Side-chain preferences of a minibinder for a Bacillaceae Rieske protein

The starting design was an 89-residue minibinder that laid its fifth strand alongside an N-terminal strand of its target, a Rieske domain-containing protein from Bacillaceae. All structures and binding effects described here were predicted by computation, not measured.

Target sequence: MPVQAVKINLGKVRDFTKGTGTKVDLLKLSIAVFRLSDGTFRAIHNRCPRGEELVNGVVLKEYLFCEYHDCEIHLSNGKVEAGNEVVETFLVEVDKGFVYLTLE

Starting binder sequence: EVYVAAPAEMPELYELLRQVFRLLGLPLRFIDAPLPKSAEEAARKAREFVKEHGKLAAYLPNDGIEGNVVTIYLADENGKIIQIYVERQ

The predicted pose of the binder on its target:
Amino acid sequence: MPVQAVKINLGKVRDFTKGTGTKVDLLKLSIAVFRLSDGTFRAIHNRCPRGEELVNGVVLKEYLFCEYHDCEIHLSNGKVEAGNEVVETFLVEVDKGFVYLTLE
Amino acid sequence: EVYVAAPAEMPELYELLRQVFRLLGLPLRFIDAPLPKSAEEAARKAREFVKEHGKLAAYLPNDGIEGNVVTIYLADENGKIIQIYVERQ
Repeated sequence: MPVQAVKINLGKVRDFTKGTGTKVDLLKLSIAVFRLSDGTFRAIHNRCPRGEELVNGVVLKEYLFCEYHDCEIHLSNGKVEAGNEVVETFLVEVDKGFVYLTLE
Repeated sequence: EVYVAAPAEMPELYELLRQVFRLLGLPLRFIDAPLPKSAEEAARKAREFVKEHGKLAAYLPNDGIEGNVVTIYLADENGKIIQIYVERQ
């Protein structure tokens, strides 16, 4: 009877502004949720490898431009353009007007 | 550490909750208590526990244990309710 996954309700789709990030602090987790201009969602760990928050970065298409280090992060896979570092990504889905985060 | 309320006579639920909070990365401590009758009561009890004790709390409504999905209402330190859906087999 193992638990396969846990889904967390992050709230209504309309509470997430297109083209911006929303900070979601879930106990030990610090997550930046981005609603892209096409209306789709991405979620990453809200800290770059240097410890700065990512949520306030500039979003263009599927890329996040980091506020502090002139870095570029691909929001679908977490890859940092200028290095070999990867920021953790999370599955985010929309169902019946609500946004869900999956933890495995 | 999160305080999780569930009846001690439901050991399979205790095991499920251990797995959930392991995935969440949170040490748990059980409170032997009956399940709330509804989602609203579960959220209210979780929020009240945090307000009174300053500790994180989770409650499961009796009507939220149905089929292969279990719903948990967790109150954080500010009293914000986090809904957690658990899929089991």

Binder Gln83 and Tyr85 formed backbone hydrogen bonds with target Asn9 and Lys7. The binder's first helix lay against target Pro2, Val3 and Val6, while binder Leu26, Leu74 and Ile82 covered target Leu26 to Lys28. Each mutant of the binder was compared with the reference, the best design up to that point.

The first mutant combined D76V, Q83Y and R88L. Asp76 and Arg88 had grazed target Leu27 and Pro2, and the Gln83 side chain had hydrogen-bonded to target Asn9. The edits seemed to diminish predicted affinity greatly. No reliable complex emerged, and no single edit could be blamed.

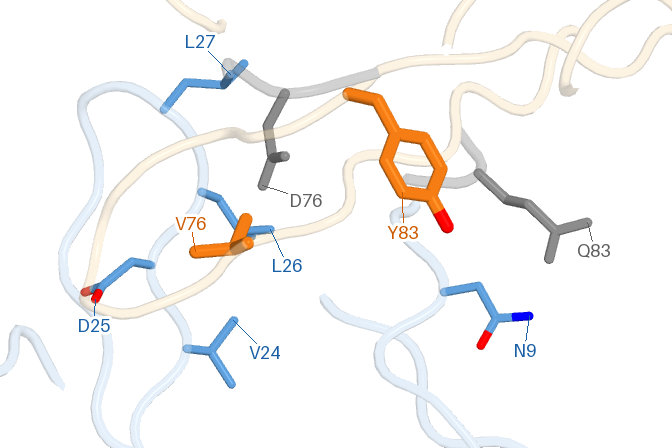
Q83Y and D76V are laid onto the earlier pose near target Asn9 and Leu27, with old side chains gray, new ones orange and target residues blue. In every panel, a dashed line is a polar contact in that particular model; the text counts only contacts that most of the models share.

V20W, I82A and I84E came next. Val20 had skimmed target Val3 and Val6, while Ile82 and Ile84 had rested on target Leu26 and Val6. Taken together, the edits appeared to disfavor modelled binding strongly. The binder could not be placed with confidence, perhaps because its hydrophobic face was disrupted.

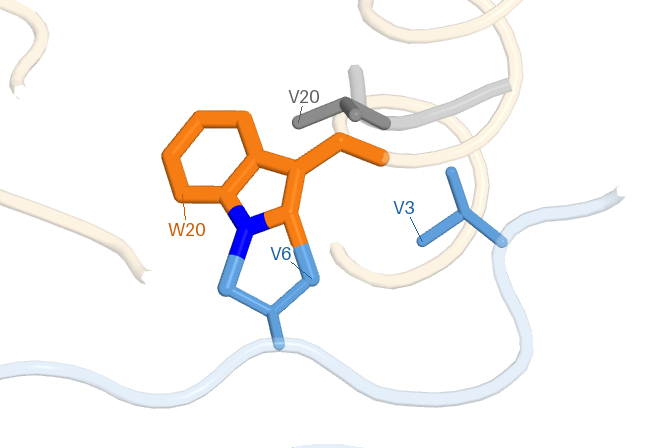
V20W is shown with target Val3 and Val6.

Another mutant carried L56M, Y85F and Q89N. Leu56 had brushed target Leu27, Tyr85 had lain against target Lys7 and Tyr100, and Gln89 had grazed target Met1 and Gln4. When these edits were introduced, the prediction was tighter binding, and this mutant became the reference. Phe85 kept the backbone bond and the Tyr100 contact, while Met56 and Asn89 touched only lightly. Binder Glu87 gained a salt bridge to target Lys7, and Val20 settled on target Val6 as Leu23 lost its packing. These shifts may explain the gain, although no edit was isolated.

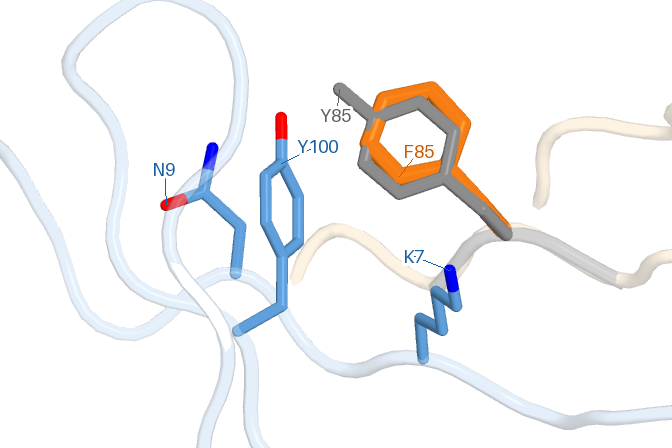
Y85F is shown with target Lys7, Asn9 and Tyr100.

I84Y altered a fifth-strand residue that now only skirted target Val6, Lys7 and Ile8. Were it adopted, the target was expected to be held far more weakly. No dependable pose was found, suggesting that a large, polar-tipped ring fitted poorly beside the paired strands.

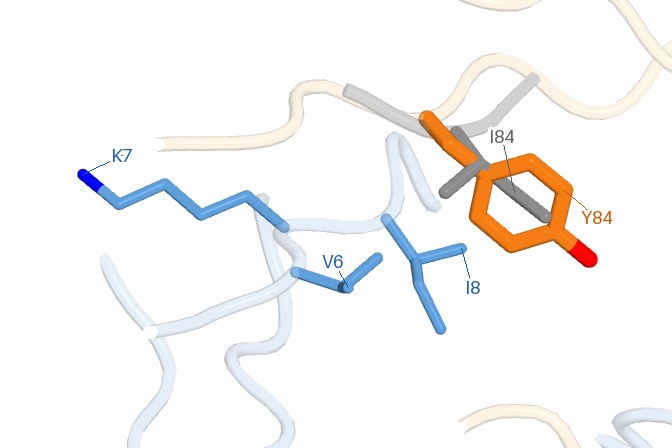
I84Y is shown with target Val6, Lys7 and Ile8.

G25K replaced a loop glycine whose backbone had hydrogen-bonded to target Lys28. For this mutant, predicted affinity stayed about level, and the edit was not kept. Lys25 merely brushed Lys28, so that bond probably contributed little.

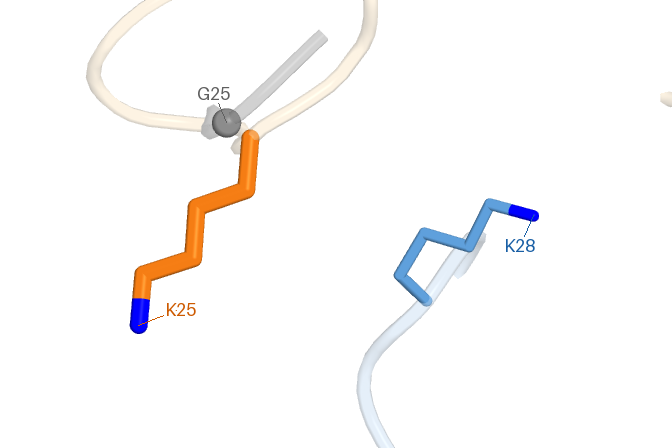
G25K is shown with target Lys28.

I82L, I84W and V86H all fell in the fifth strand. Ile82 had covered target Leu26 and Leu27, Ile84 had skirted target Val6 to Ile8, and Val86 had rested on target Val3. Introduced into the reference, they produced a large computed loss in binding. The pose was uncertain, possibly because the added bulk hindered strand pairing.

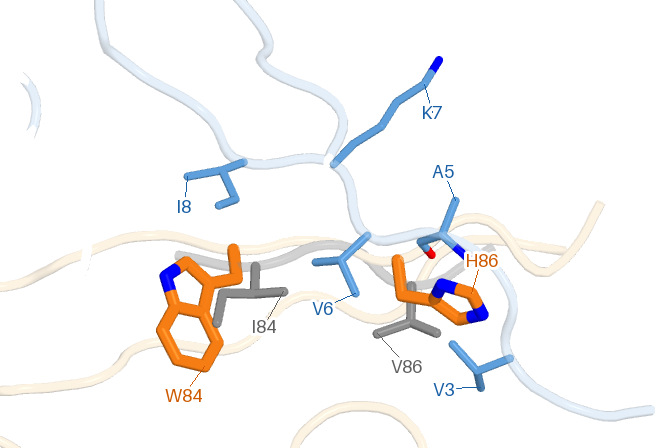
V86H and I84W are shown with target Val3, Val6 and Ile8.

Q83H changed the glutamine that bonded to target Asn9 through both backbone and side chain. It seemed to diminish predicted affinity. His83 kept the backbone bond but traded the other for packing, and binder Glu87 lost its backbone pairing with target Gln4 and Ala5. The rigid ring may have been unable to match glutamine's hydrogen-bonding geometry.

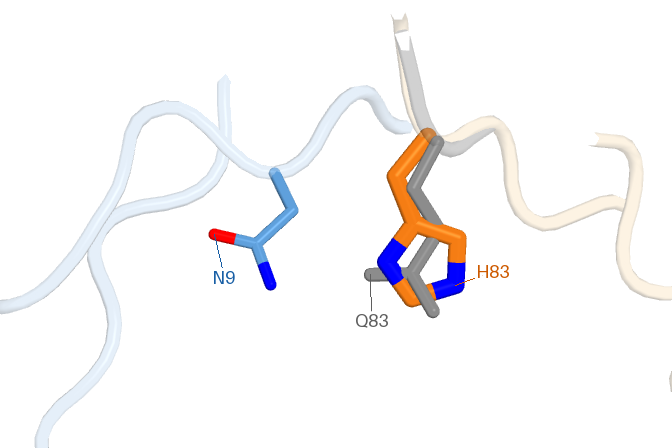
Q83H is shown with target Asn9.

R88H replaced an arginine near the end of the fifth strand that had only grazed target Pro2, Val3 and Gln4. Taken on its own, it appeared to favor modelled binding, and it was carried forward into the reference. His88 lay against target Met1, and binder Asn89 gained a backbone bond with target Pro2. The compact ring probably offered methionine a better surface and helped extend the strand pairing.

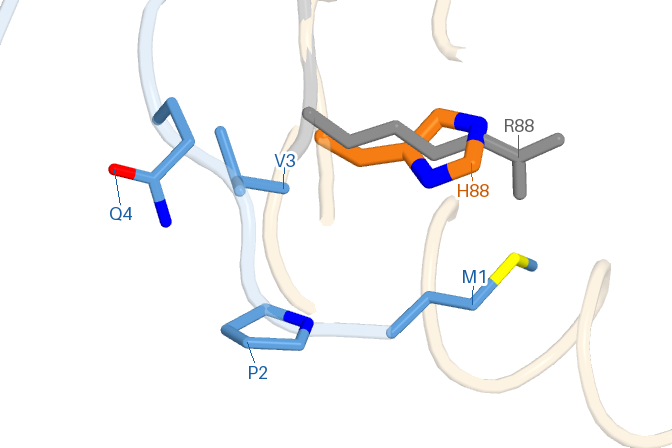
R88H is shown with target Met1 to Gln4.

I31F lay in the second strand, where isoleucine had made no lasting target contact. With this edit, predicted binding held steady, and the reference stood. Phe31 likewise stayed clear of the target, which probably explained the indifference.

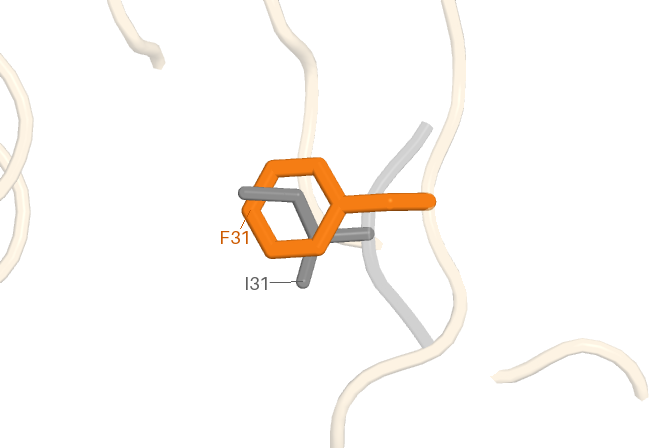
I31F is shown with no target residue close enough to draw.

Q83E placed a charge on the hydrogen-bonding partner of target Asn9. Were it adopted, the target was expected to be held about equally tightly, and it was not retained. Glu83 preserved both bonds, suggesting that reach and an accepting oxygen mattered more than neutrality.

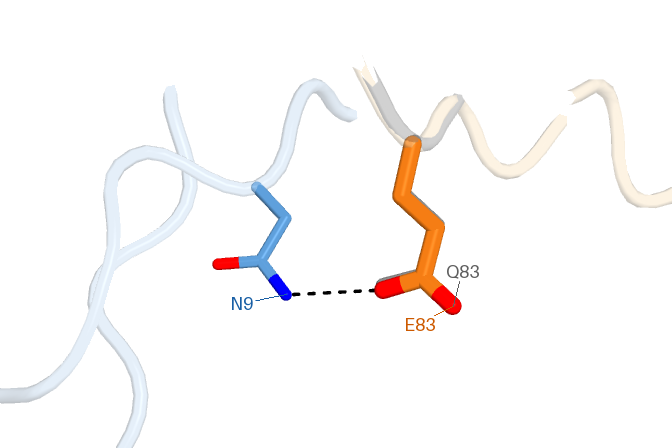
Q83E is shown with target Asn9.

H88M exchanged the ring lying on target Met1 for a flexible chain. For this mutant, computed affinity fell. Met88 only brushed target Pro2 and Gln4, and binder Leu16 also lost its hold on Met1. Hydrophobicity alone was apparently no substitute for histidine's shape.

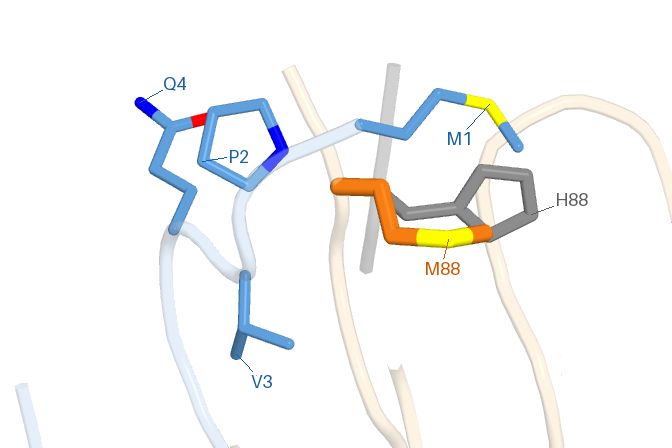
H88M is shown with target Met1 to Gln4.

E9D and L13I were then combined with Q83E. Glu9 had lacked a steady partner, Leu13 had grazed target Met1, and Gln83 had bonded to target Asn9. Introduced into the reference, they produced no net change in predicted binding and were set aside. Each new residue behaved like its predecessor, as befits conservative edits, although binder Leu16 slipped off target Val3.

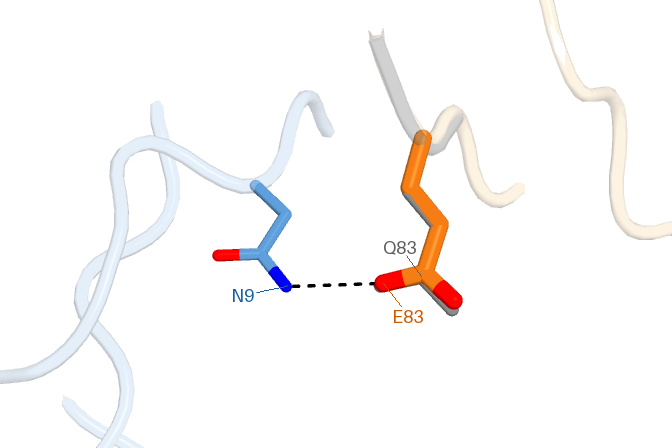
Q83E from this combination is shown with target Asn9.

The next mutant joined L24I, L26V and Q83T. Leu24 had lightly touched target residues including Leu27 and Leu103, binder Leu26 had covered target Leu27 and Lys28, and Gln83 had bonded to target Asn9. The set seemed to diminish predicted affinity. Val26 no longer packed against Lys28, and Thr83 kept only the backbone bond, so shorter reach was a plausible cause.

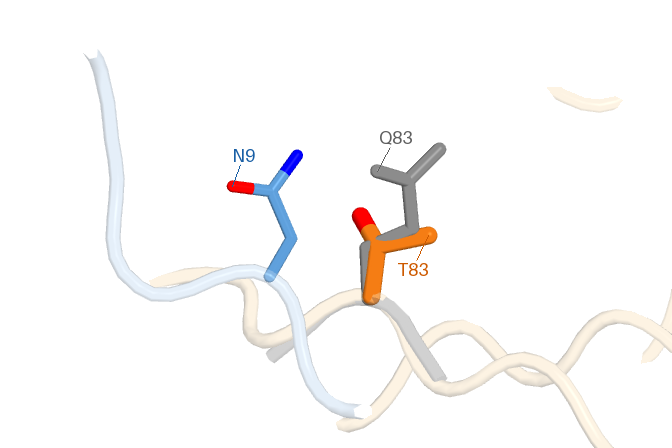
Q83T is shown with target Asn9.

V20W was also tested singly, at a helix position now resting on target Val6. On its own, it appeared to disfavor modelled binding strongly. Trp20 still met Val6, but binder Glu87 lost its salt bridge and Ile82 left target Leu27. Despite new contacts elsewhere, the bulky indole probably shifted the binder's seating.

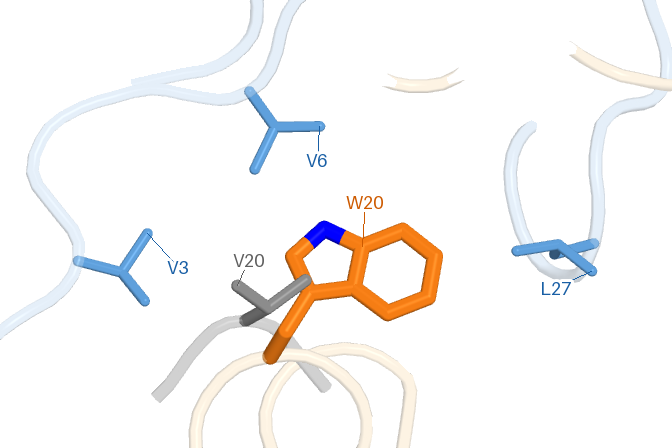
V20W is shown with target Val3, Val6 and Leu27.

L13W, V20S and L74W replaced residues that had, respectively, grazed target Met1 and packed against target Val6 and Leu27. When they were introduced, the prediction was looser binding. The tryptophans engaged Met1 and Leu27, but Ser20 scarcely reached Val6, and binder Gln19 lost its bond to the Met1 backbone. A small polar residue at position 20 may have cost more than the rings supplied.

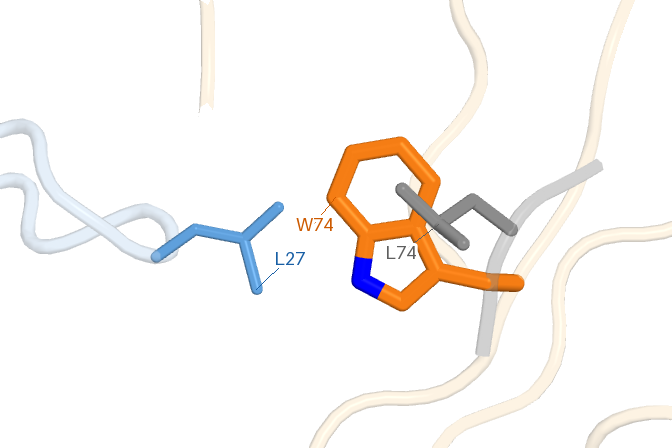
L74W is shown with target Leu27.

V20F put a phenyl ring where valine had met target Val6. Were it adopted, the target was expected to be held more weakly. Phe20 kept that contact, but binder Leu16 lost target Met1 and Val3, and Leu74 lost target Leu27. The milder penalty than with tryptophan was consistent with crowding that grew with ring size.

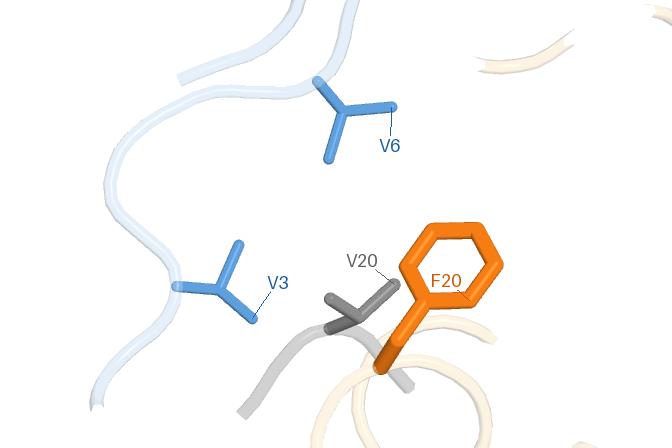
V20F is shown with target Val3 and Val6.

L16M changed a helix residue that had spanned target Met1 and Val3. For this mutant, predicted affinity stayed about level, leaving the reference in place. Met16 packed against Met1 alone, so a similarly sized hydrophobic chain apparently sufficed.

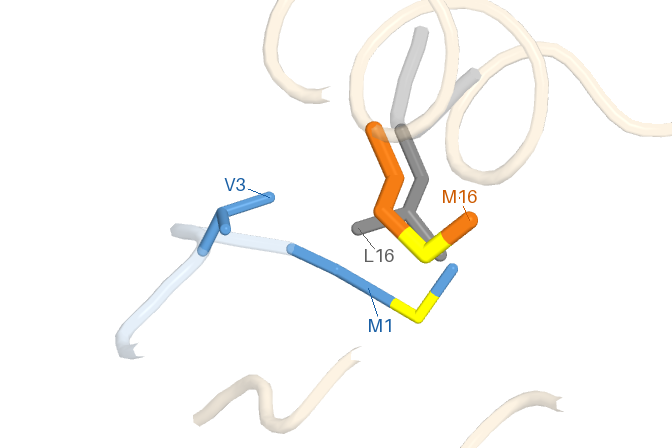
L16M is shown with target Met1 and Val3.

G25Y, L26E and I84W were made together. Gly25 had bonded to target Lys28, binder Leu26 had covered target Leu27 and Lys28, and Ile84 had skirted target Val6 to Ile8. Introduced into the reference, they produced a computed loss in binding. Trp84 settled on Val6 and Ile8, but the loop loosened from Lys28, and binder Leu74 and Ile82 lost their packing. The ring may have been accommodated at its neighbors' expense, though the loop edits could also have been responsible.

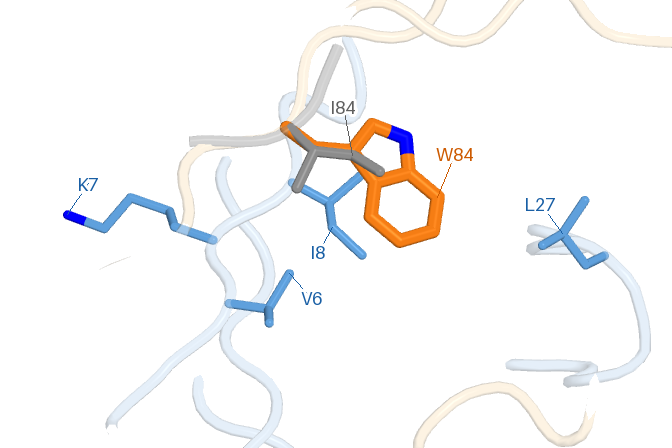
I84W is shown with target Val6, Lys7, Ile8 and Leu27.

The best design overall carried L56M, Y85F, R88H and Q89N. It was predicted to bind far better than the start, through a confidently modelled interface.

Final binder sequence: EVYVAAPAEMPELYELLRQVFRLLGLPLRFIDAPLPKSAEEAARKAREFVKEHGKMAAYLPNDGIEGNVVTIYLADENGKIIQIFVEHN

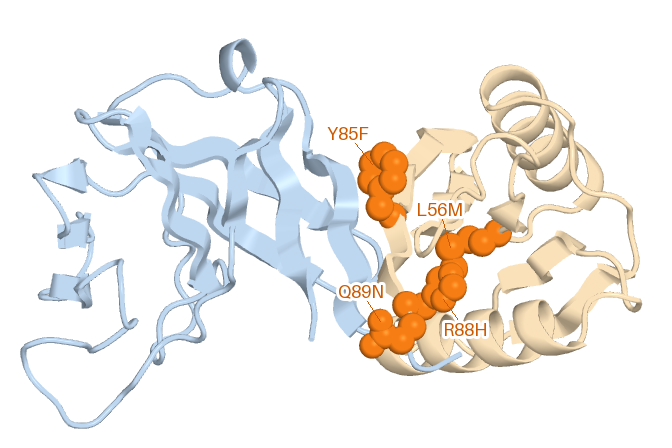
The final complex is shown with the target pale blue, the binder pale orange and side chains that differ from the start as orange spheres.

The predictions favored a binder strand paired with the target from Pro2 to Asn9. Along it, they preferred glutamine or glutamate at position 83 to bond with target Asn9, and histidine at 88 to meet target Met1. The best design also set Phe85 on target Tyr100, Val86 on target Val3 and acidic Glu87 against target Lys7, although their separate contributions were not established.

Around that strand, the models favored moderately sized hydrophobic residues: leucine or methionine at 16 against target Met1, valine at 20 against target Val6, and binder Leu26, Leu74 and Ile82 around target Leu27. Binder Gln19 added hydrogen bonds to the target's backbone. The predictions argued against aromatic bulk at 20, against tyrosine and probably tryptophan in place of Ile84, and against side chains at 83 that gave up the hydrogen bond to target Asn9.